# Tuning a helical minibinder against a plant BLOC-1 subunit

The starting design is a 65-residue minibinder whose two helices lie along a helical stretch of the target, biogenesis of lysosome-related organelles complex 1 subunit 1 from Brassicaceae. Nothing here has been assayed: the structures and all effects on binding are predictions.

Target: MNTPMSLSAARGRMLPFLEKEKSEEESETLESSLLQLIDDNRRSSLQLREKTERSRKEAIRHAARTADLLVKAVNGGVEECFVNEKRIESEIRNLAITVAKFGKQTDQWLAVTHAVNSAVKVSDHLYFLRVFKITFRLLCFVQ

Starting binder: GPSPAGRFRERYNREFRRFIREGEELIDDMIEEAENNPDITTDDIEDFLREMRRLFIEFVRRVLA

Backbone model:
Amino acid sequence: MNTPMSLSAARGRMLPFLEKEKSEEESETLESSLLQLIDDNRRSSLQLREKTERSRKEAIRHAARTADLLVKAVNGGVEECFVNEKRIESEIRNLAITVAKFGKQTDQWLAVTHAVNSAVKVSDHLYFLRVFKITFRLLCFVQ
Amino acid sequence: GPSPAGRFRERYNREFRRFIREGEELIDDMIEEAENNPDITTDDIEDFLREMRRLFIEFVRRVLA
């Protein structure tokens, strides 16, 4: 039942210990900085999404090419060896699905990071990392 | 399994467990750094995410080697 942290949840949790030892003006300044961070992050996230997509597509192409070579090697010996081609195809499709899921997850985390860029306190980075760890472990349980 | 499909599945499972283990170690190291260093920045988080992506690409390459 673990879900990735939303951008809204990350924004709503920006209240570090220091908030009560500081003036109300600093609290308002942090809120203003967070709003500016959100705007700046939107423009930057498109660039990072593009880079992440290129890397993800490269990984998928590499996976497909090597899987094709594996299938060809197996078929070369198949007359003496029973080969389950549907099972190999299924494993290749499962790998492609896993690649796509991880790519989508990293895109979401990069977008969250950019959304909180200029005003984020250490506690918000820790919250992000702890949620990231939970999401990462969920990937393990889906396998 | 001893079949070609079984060998692929065994390699996939082995390398996936390695990826999870290495990834959790990297996450834990980053959390510890963030707990002990109030100067950590969003750029540091971005570098962390790039390293996570690098580990995933290595996993794919090892499965398909």
């Amino acid at each position: 039942m673990n879900t990735p942290m939303s951008l809204s949840a990350a924004r709503g949790r920006m209240l570090p210990f220091l908030e009560k030892e500081k003036s109300e003006e600093e609290s308002e300044t942090l809120e203003s900085s967070l709003l500016q961070l959100i705007d700046d992050n939107r423009r930057s996230s498109l660039q990072l999404r593009e880079k992440t997509e290129r890397s993800r597509k490269e990984a998928i192409r590499h996976a497909a090419r090597t899987a094709d070579l594996l299938v060809k090697a197996v078929n070369g010996g198949v007359e003496e060896c029973f080969v389950n081609e549907k099972r190999i195809e299924s494993e290749i499709r499962n790998l492609a699905i896993t690649v796509a899921k991880f790519g989508k997850q990293t895109d979401q985390w990069l977008a969250v990071t950019h959304a909180v860029n200029s005003a984020v306190k250490v506690s918000d980075h820790l919250y992000f990392l702890r949620v990231f760890k939970i999401t990462f472990r969920l990937l393990c349980f889906v396998q | 399994g001893p079949s070609p499909a079984g060998r692929f599945r065994e390699r996939y499972n082995r390398e996936f467990r390695r990826f999870i283990r290495e990834g959790e170690e990297l996450i834990d190291d980053m959390i510890e750094e963030a707990e002990n260093n109030p100067d950590i920045t969003t750029d540091d988080i971005e570098d962390f995410l790039r390293e996570m992506r690098r580990l995933f690409i290595e996993f794919v390459r090892r499965v398909l080697a």

Binder helix 1 forms salt bridges from R9, E24, D28 and E35 to target E91, R137, K133 and R130, respectively. Nonpolar side chains from both helices cover target L95, F102, L129, F132 and F136.

Each mutant is compared with the parent, the best design so far. Swaps are always in the binder, and residues numbered above 65 are always the target's.

## 1. I31F, E35I, L49I, L64M

These four swaps make no real difference to predicted complex formation. F31 and M64 keep their predecessors' partners, while I49 stays against W109 and L110 and trades F132 for F128. I35 loses the R130 salt bridge and only grazes L126. That loss is either cheap or offset by the other swaps. The parent stays.

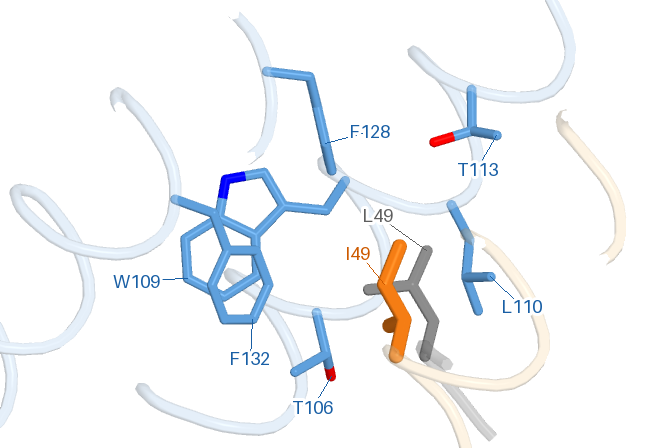
L49I among target W109, L110, F128 and F132, with the old side chain gray, the new one orange and target residues blue. In every panel, a dashed line is a polar contact in that particular model; the text counts only contacts that most of the models share.

## 2. F16D, I20A, E24D, R53A

This set is predicted to be unfavorable for binding and is dropped. The mutant cannot be placed reliably, so only the old contacts offer clues. F16 and I20 cover a nonpolar patch around L139, C140 and F136, where aspartate may be a poor fit. Shortening E24 could also strain its bridge to R137. No single swap can be blamed.

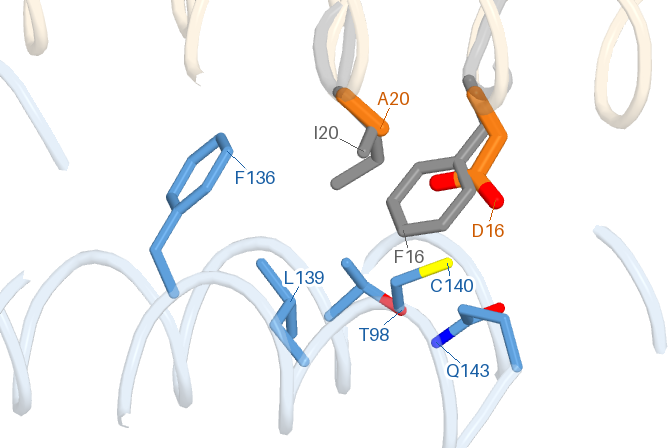
F16D and I20A laid onto the parent's pose, near target F136, L139, C140 and Q143.

## 3. P4L, E46K

Here's what P4L and E46K do: they lower predicted affinity, so neither is kept. In the parent, P4 just brushes I88, while E46 rests against T113 and hydrogen-bonds to H114. Reversing that charge could break the bond, but the mutant's pose is too uncertain to tell.

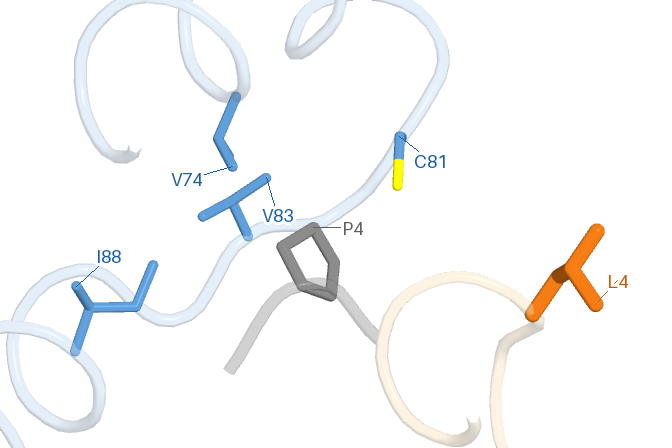
P4L laid onto the parent's pose, near target V83 and I88.

## 4. I40L, E46K, R53Y, F56W

These swaps neither help nor hurt modelled binding, and the parent stays. The binder does shift: W56 lies against T106, away from the T98, V99 and F102 patch that F56 covers. K46 and Y53 find no lasting partner, and L40 only skims H125. E46K is evidently tolerable in this company, despite the lost H114 bond.

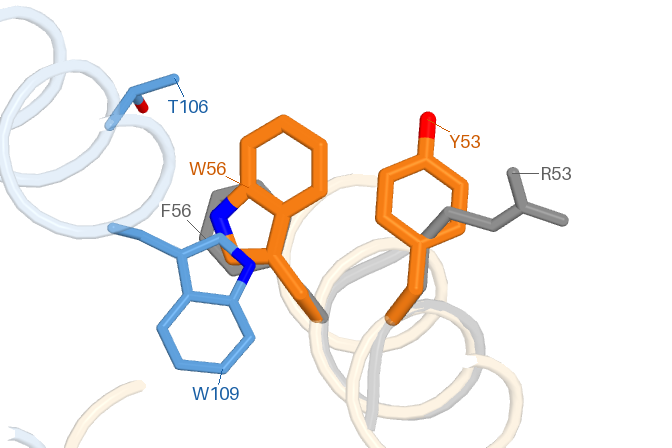
F56W and R53Y near target T106 and W109, with the old binder laid onto the new pose.

## 5. A5T, R53Y

Computed against the parent, this pair comes out flat for binding and is not adopted. A5 originally touches R87, and R53 has only a glancing contact with F102. The mutant's placement is doubtful, so there is no firm picture of what threonine or tyrosine does instead.

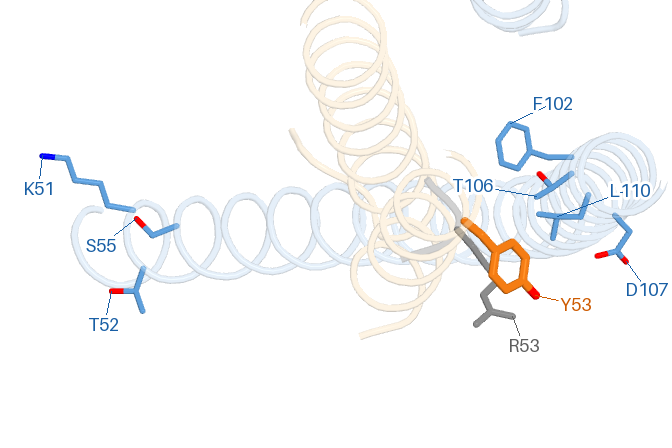
R53Y near target F102, T106, D107 and L110.

## 6. T42I, I57P, V60A, V63R

With these swaps, the binder's predicted hold loosens, and they are discarded. No dependable pose emerges, but there are several suspects. Isoleucine cannot reproduce T42's side-chain hydrogen bonding to N117, and alanine offers V99 less surface than V60 does. I57 has no regular target partner, yet proline there could kink helix 2.

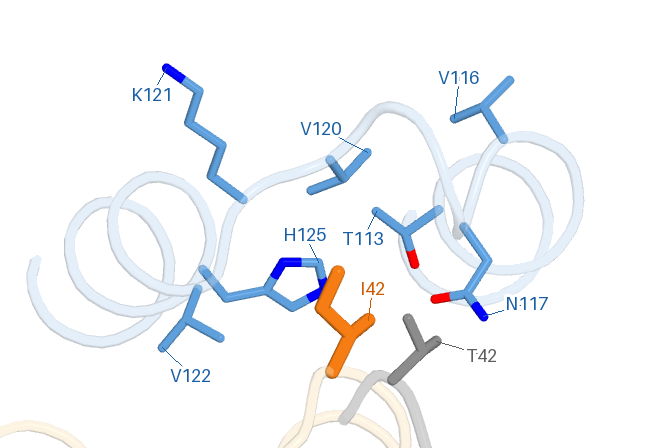
T42I near target T113, N117 and H125.

## 7. I20L, I40V, F59I, L64E

The predicted consequence for complex formation is a loss, so the parent stands. I20L and I40V are chemically mild. F59 and L64 both lie against L95, and shrinking one while charging the other plausibly spoils that nonpolar contact. This remains a guess, since the mutant has no trustworthy pose.

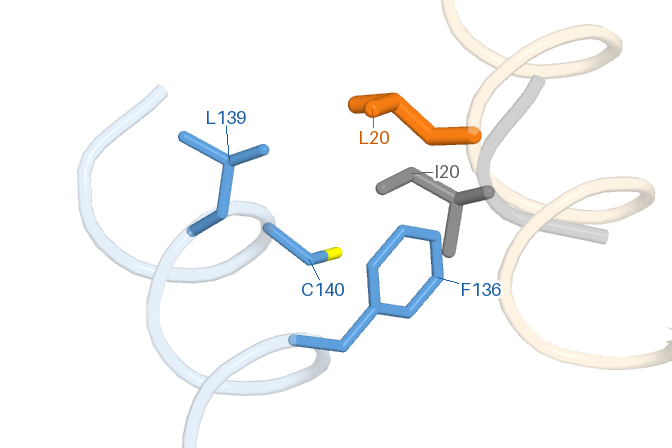
I20L laid onto the parent's pose, beside target F136, L139 and C140.

## 8. Y12M, E35Y

This pair has essentially no effect on predicted binding and is not carried forward. Methionine lacks the hydroxyl suited to Y12's hydrogen bonds with T98 and Q143, and tyrosine lacks the charge for E35's bridge to R130. The contacts don't explain the tie, and the new pose is uncertain.

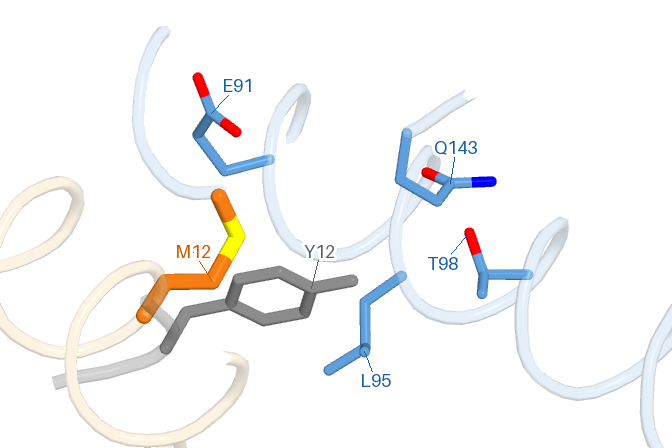
Y12M among target E91, L95, T98 and Q143.

## 9. R9A, E24K, E46L, V60F

Together, these lower expected affinity and are left behind. They remove the charges that pair R9 with E91 and E24 with R137, along with E46's ability to bond to H114, and add bulk beside V99. Lysine facing R137 could be repulsive, though with four swaps and an unresolved pose the cause stays open.

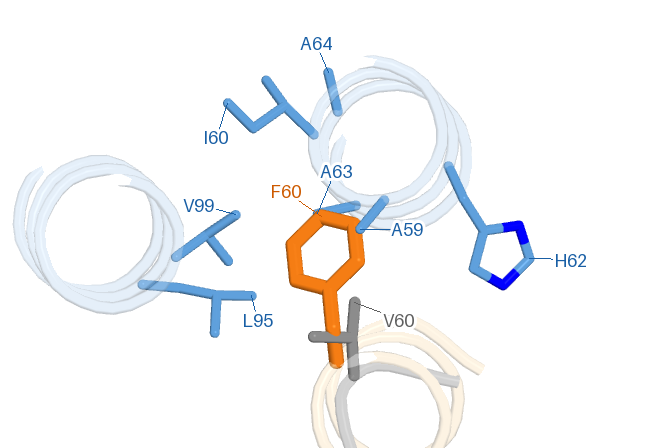
V60F laid onto the parent's pose, near target L95 and V99.

## 10. D28K, F48W

These two swaps hurt modelled binding, and the parent is retained. D28 pairs with K133, so lysine would replace attraction with like charges. F48 fits against L129 and F132, where tryptophan may be too bulky. Either could be responsible, as the mutant's position is unclear.

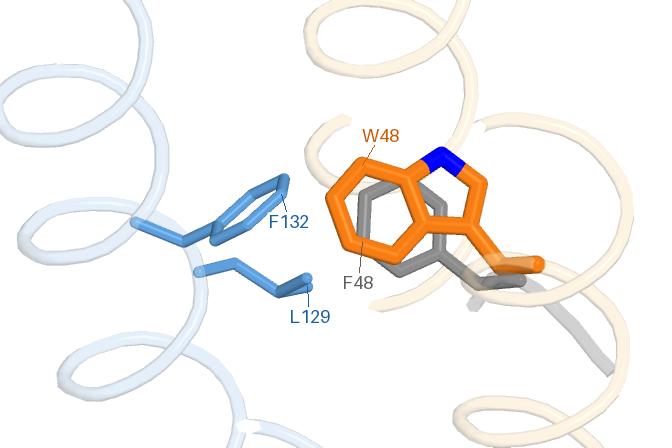
F48W beside target L129 and F132.

## 11. R53D

Computed against the parent, R53D is strongly positive for binding and becomes the new parent. Where arginine only grazes F102, aspartate hydrogen-bonds to W109. A carboxylate is a good acceptor for the indole NH, which may explain why it achieves what tyrosine does not.

The whole binder also resettles. F56 now meets T106 and W109, and F59 meets F102. Target E91 loses F8 and its salt bridge with R9, but gains hydrogen bonds from S3 and the A5 backbone. The gain belongs to this one swap, though probably to more than its one new bond.

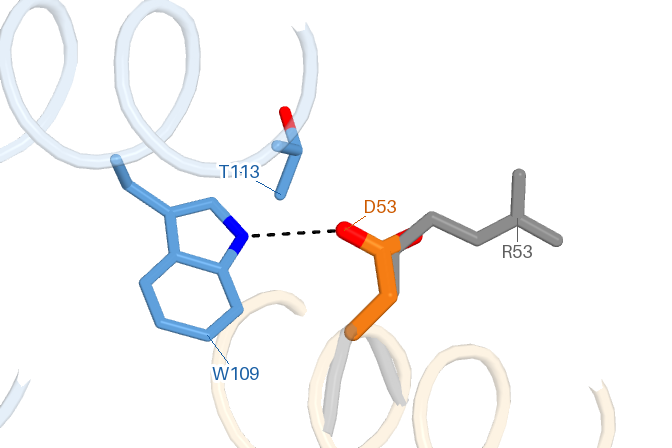
R53D near target W109 and T113, with the old binder laid onto the new pose.

## 12. M52F, F56V

With this pair, the predicted hold loosens sharply, so both are rejected. F52 keeps F132 and F136, and V56 keeps T106, but both lose W109. Flexible methionine and a large ring seem to enclose that tryptophan better than a rigid ring and a short branch. Farther off, the A5 backbone bond to E91 and Y12's contact with K101 also disappear.

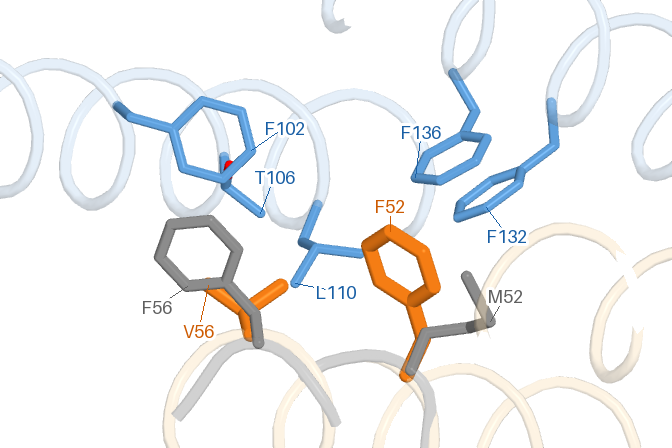
M52F and F56V near target T106, F132 and F136, with the old binder laid onto the new pose.

## 13. F16K, F59H

The predicted consequence for complex formation is a gain, and both swaps enter the parent. H59 exchanges phenylalanine's contact with F102 for a hydrogen bond to Q105, which suits a ring with polar nitrogens. K16 only skims Q105, C140 and Q143, whereas F16 sits firmly against both glutamines. The new bond is a tempting explanation, but neither swap is tested alone.

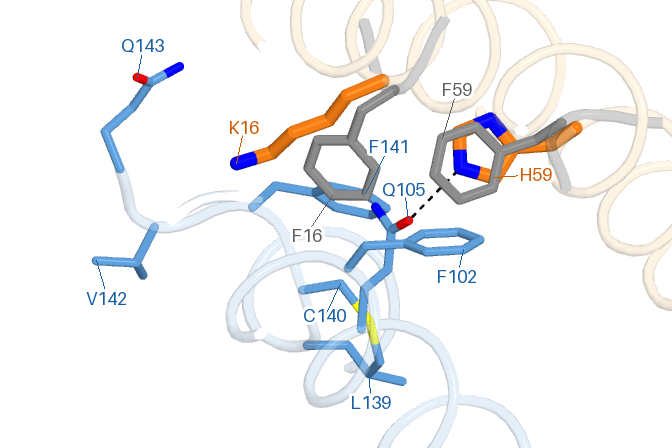
F16K and F59H near target F102, Q105, C140 and Q143.

## 14. K16I, D53S

This pair is predicted to be highly unfavorable and is not kept. K16 makes only light contacts, whereas D53 holds the bond to W109. Shorter, uncharged serine may fail to replace it, which would fit the effect of R53D. Still, the pose is unreliable and isoleucine may share the blame.

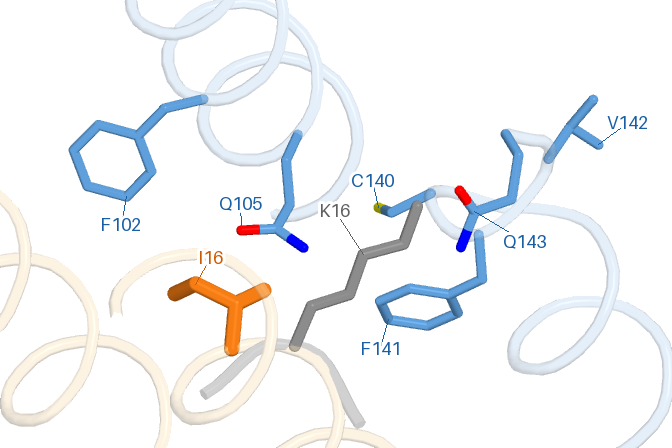
K16I laid onto the parent's pose, near target Q105, C140 and Q143.

## 15. E35L, F48I, L49W, L64F

These four cut predicted affinity steeply, and the parent stays. L49 is now nestled among V116, V120, F128 and F132, where tryptophan could be too large. F48I takes a ring away from L129 and F132, E35L removes the charge facing R130, and L64F adds bulk by F102. Without a credible pose, the effects cannot be separated.

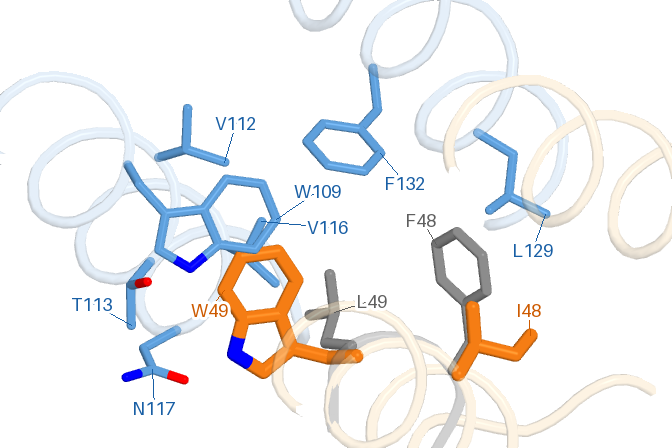
L49W and F48I near target W109, V116, L129 and F132.

## 16. R9A, I20A, L26A, A34E

These swaps help modelled binding, and all are carried forward. E34 reaches along H125, L126 and L129, where alanine makes little contact, presumably through its longer side chain. A20 settles against C140, and E24 leaves F136 while adding a salt bridge to K133. R9 and L26 have little or no target contact to lose. R9A and I20A also appear in earlier losing mutants, so context may matter, and no swap earns individual credit.

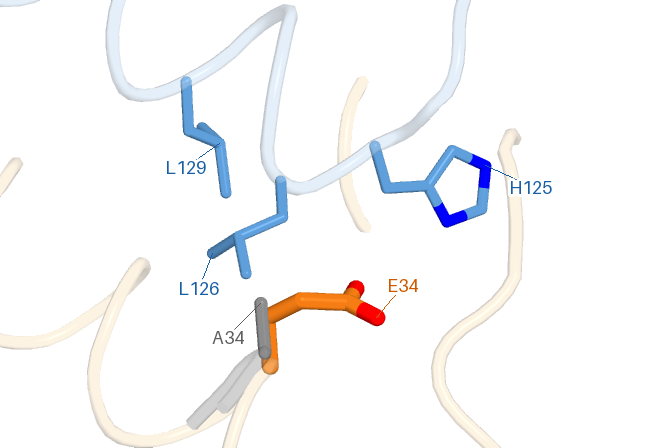
A34E beside target H125, L126 and L129.

## What this target wants

The best design combines R9A, F16K, I20A, L26A, A34E, R53D and F59H. It is predicted to bind far better than the start, with a confidently modelled interface.

Final binder: GPSPAGRFAERYNREKRRFAREGEEAIDDMIEEEENNPDITTDDIEDFLREMDRLFIEHVRRVLA

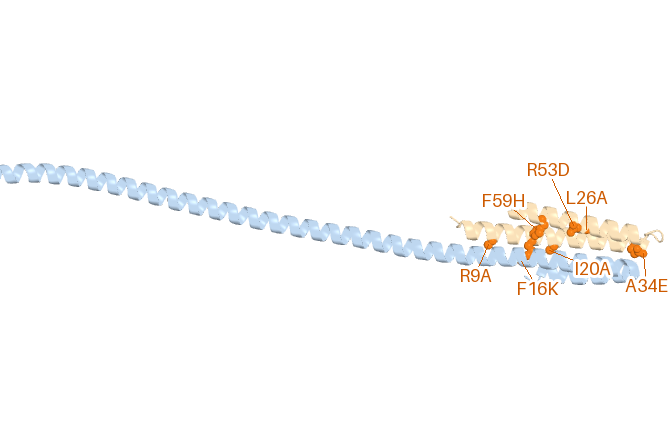
The final complex, with the target pale blue, the binder pale orange and side chains that differ from the start as orange spheres.

The predictions most clearly favor aspartate at binder position 53, bonded to target W109, with methionine at 52 and phenylalanine at 56 around the same ring. They also favor a nonpolar core: F19, I27, M30, I31, I45, F48 and L49 cover the surface running through target F128, L129, F132 and F136. F8 lies against L95, while Y12, V60, V63 and L64 gather around F102.

At the edges, the favored design puts acids at 24, 28 and 35, facing target R137, K133 and R130, though the acid at 35 seems dispensable. Hydrogen bonds link S3 and the A5 backbone to E91, T42 to H125, and H59 to Q105. Alanine at 20 and glutamate at 34 fit well as part of a set.

On evidence from combined swaps, the predictions argue against lysine at 24 or 28, tryptophan at 48 or 49, proline within helix 2, and changes at 52, 53 or 56 that give up contact with W109.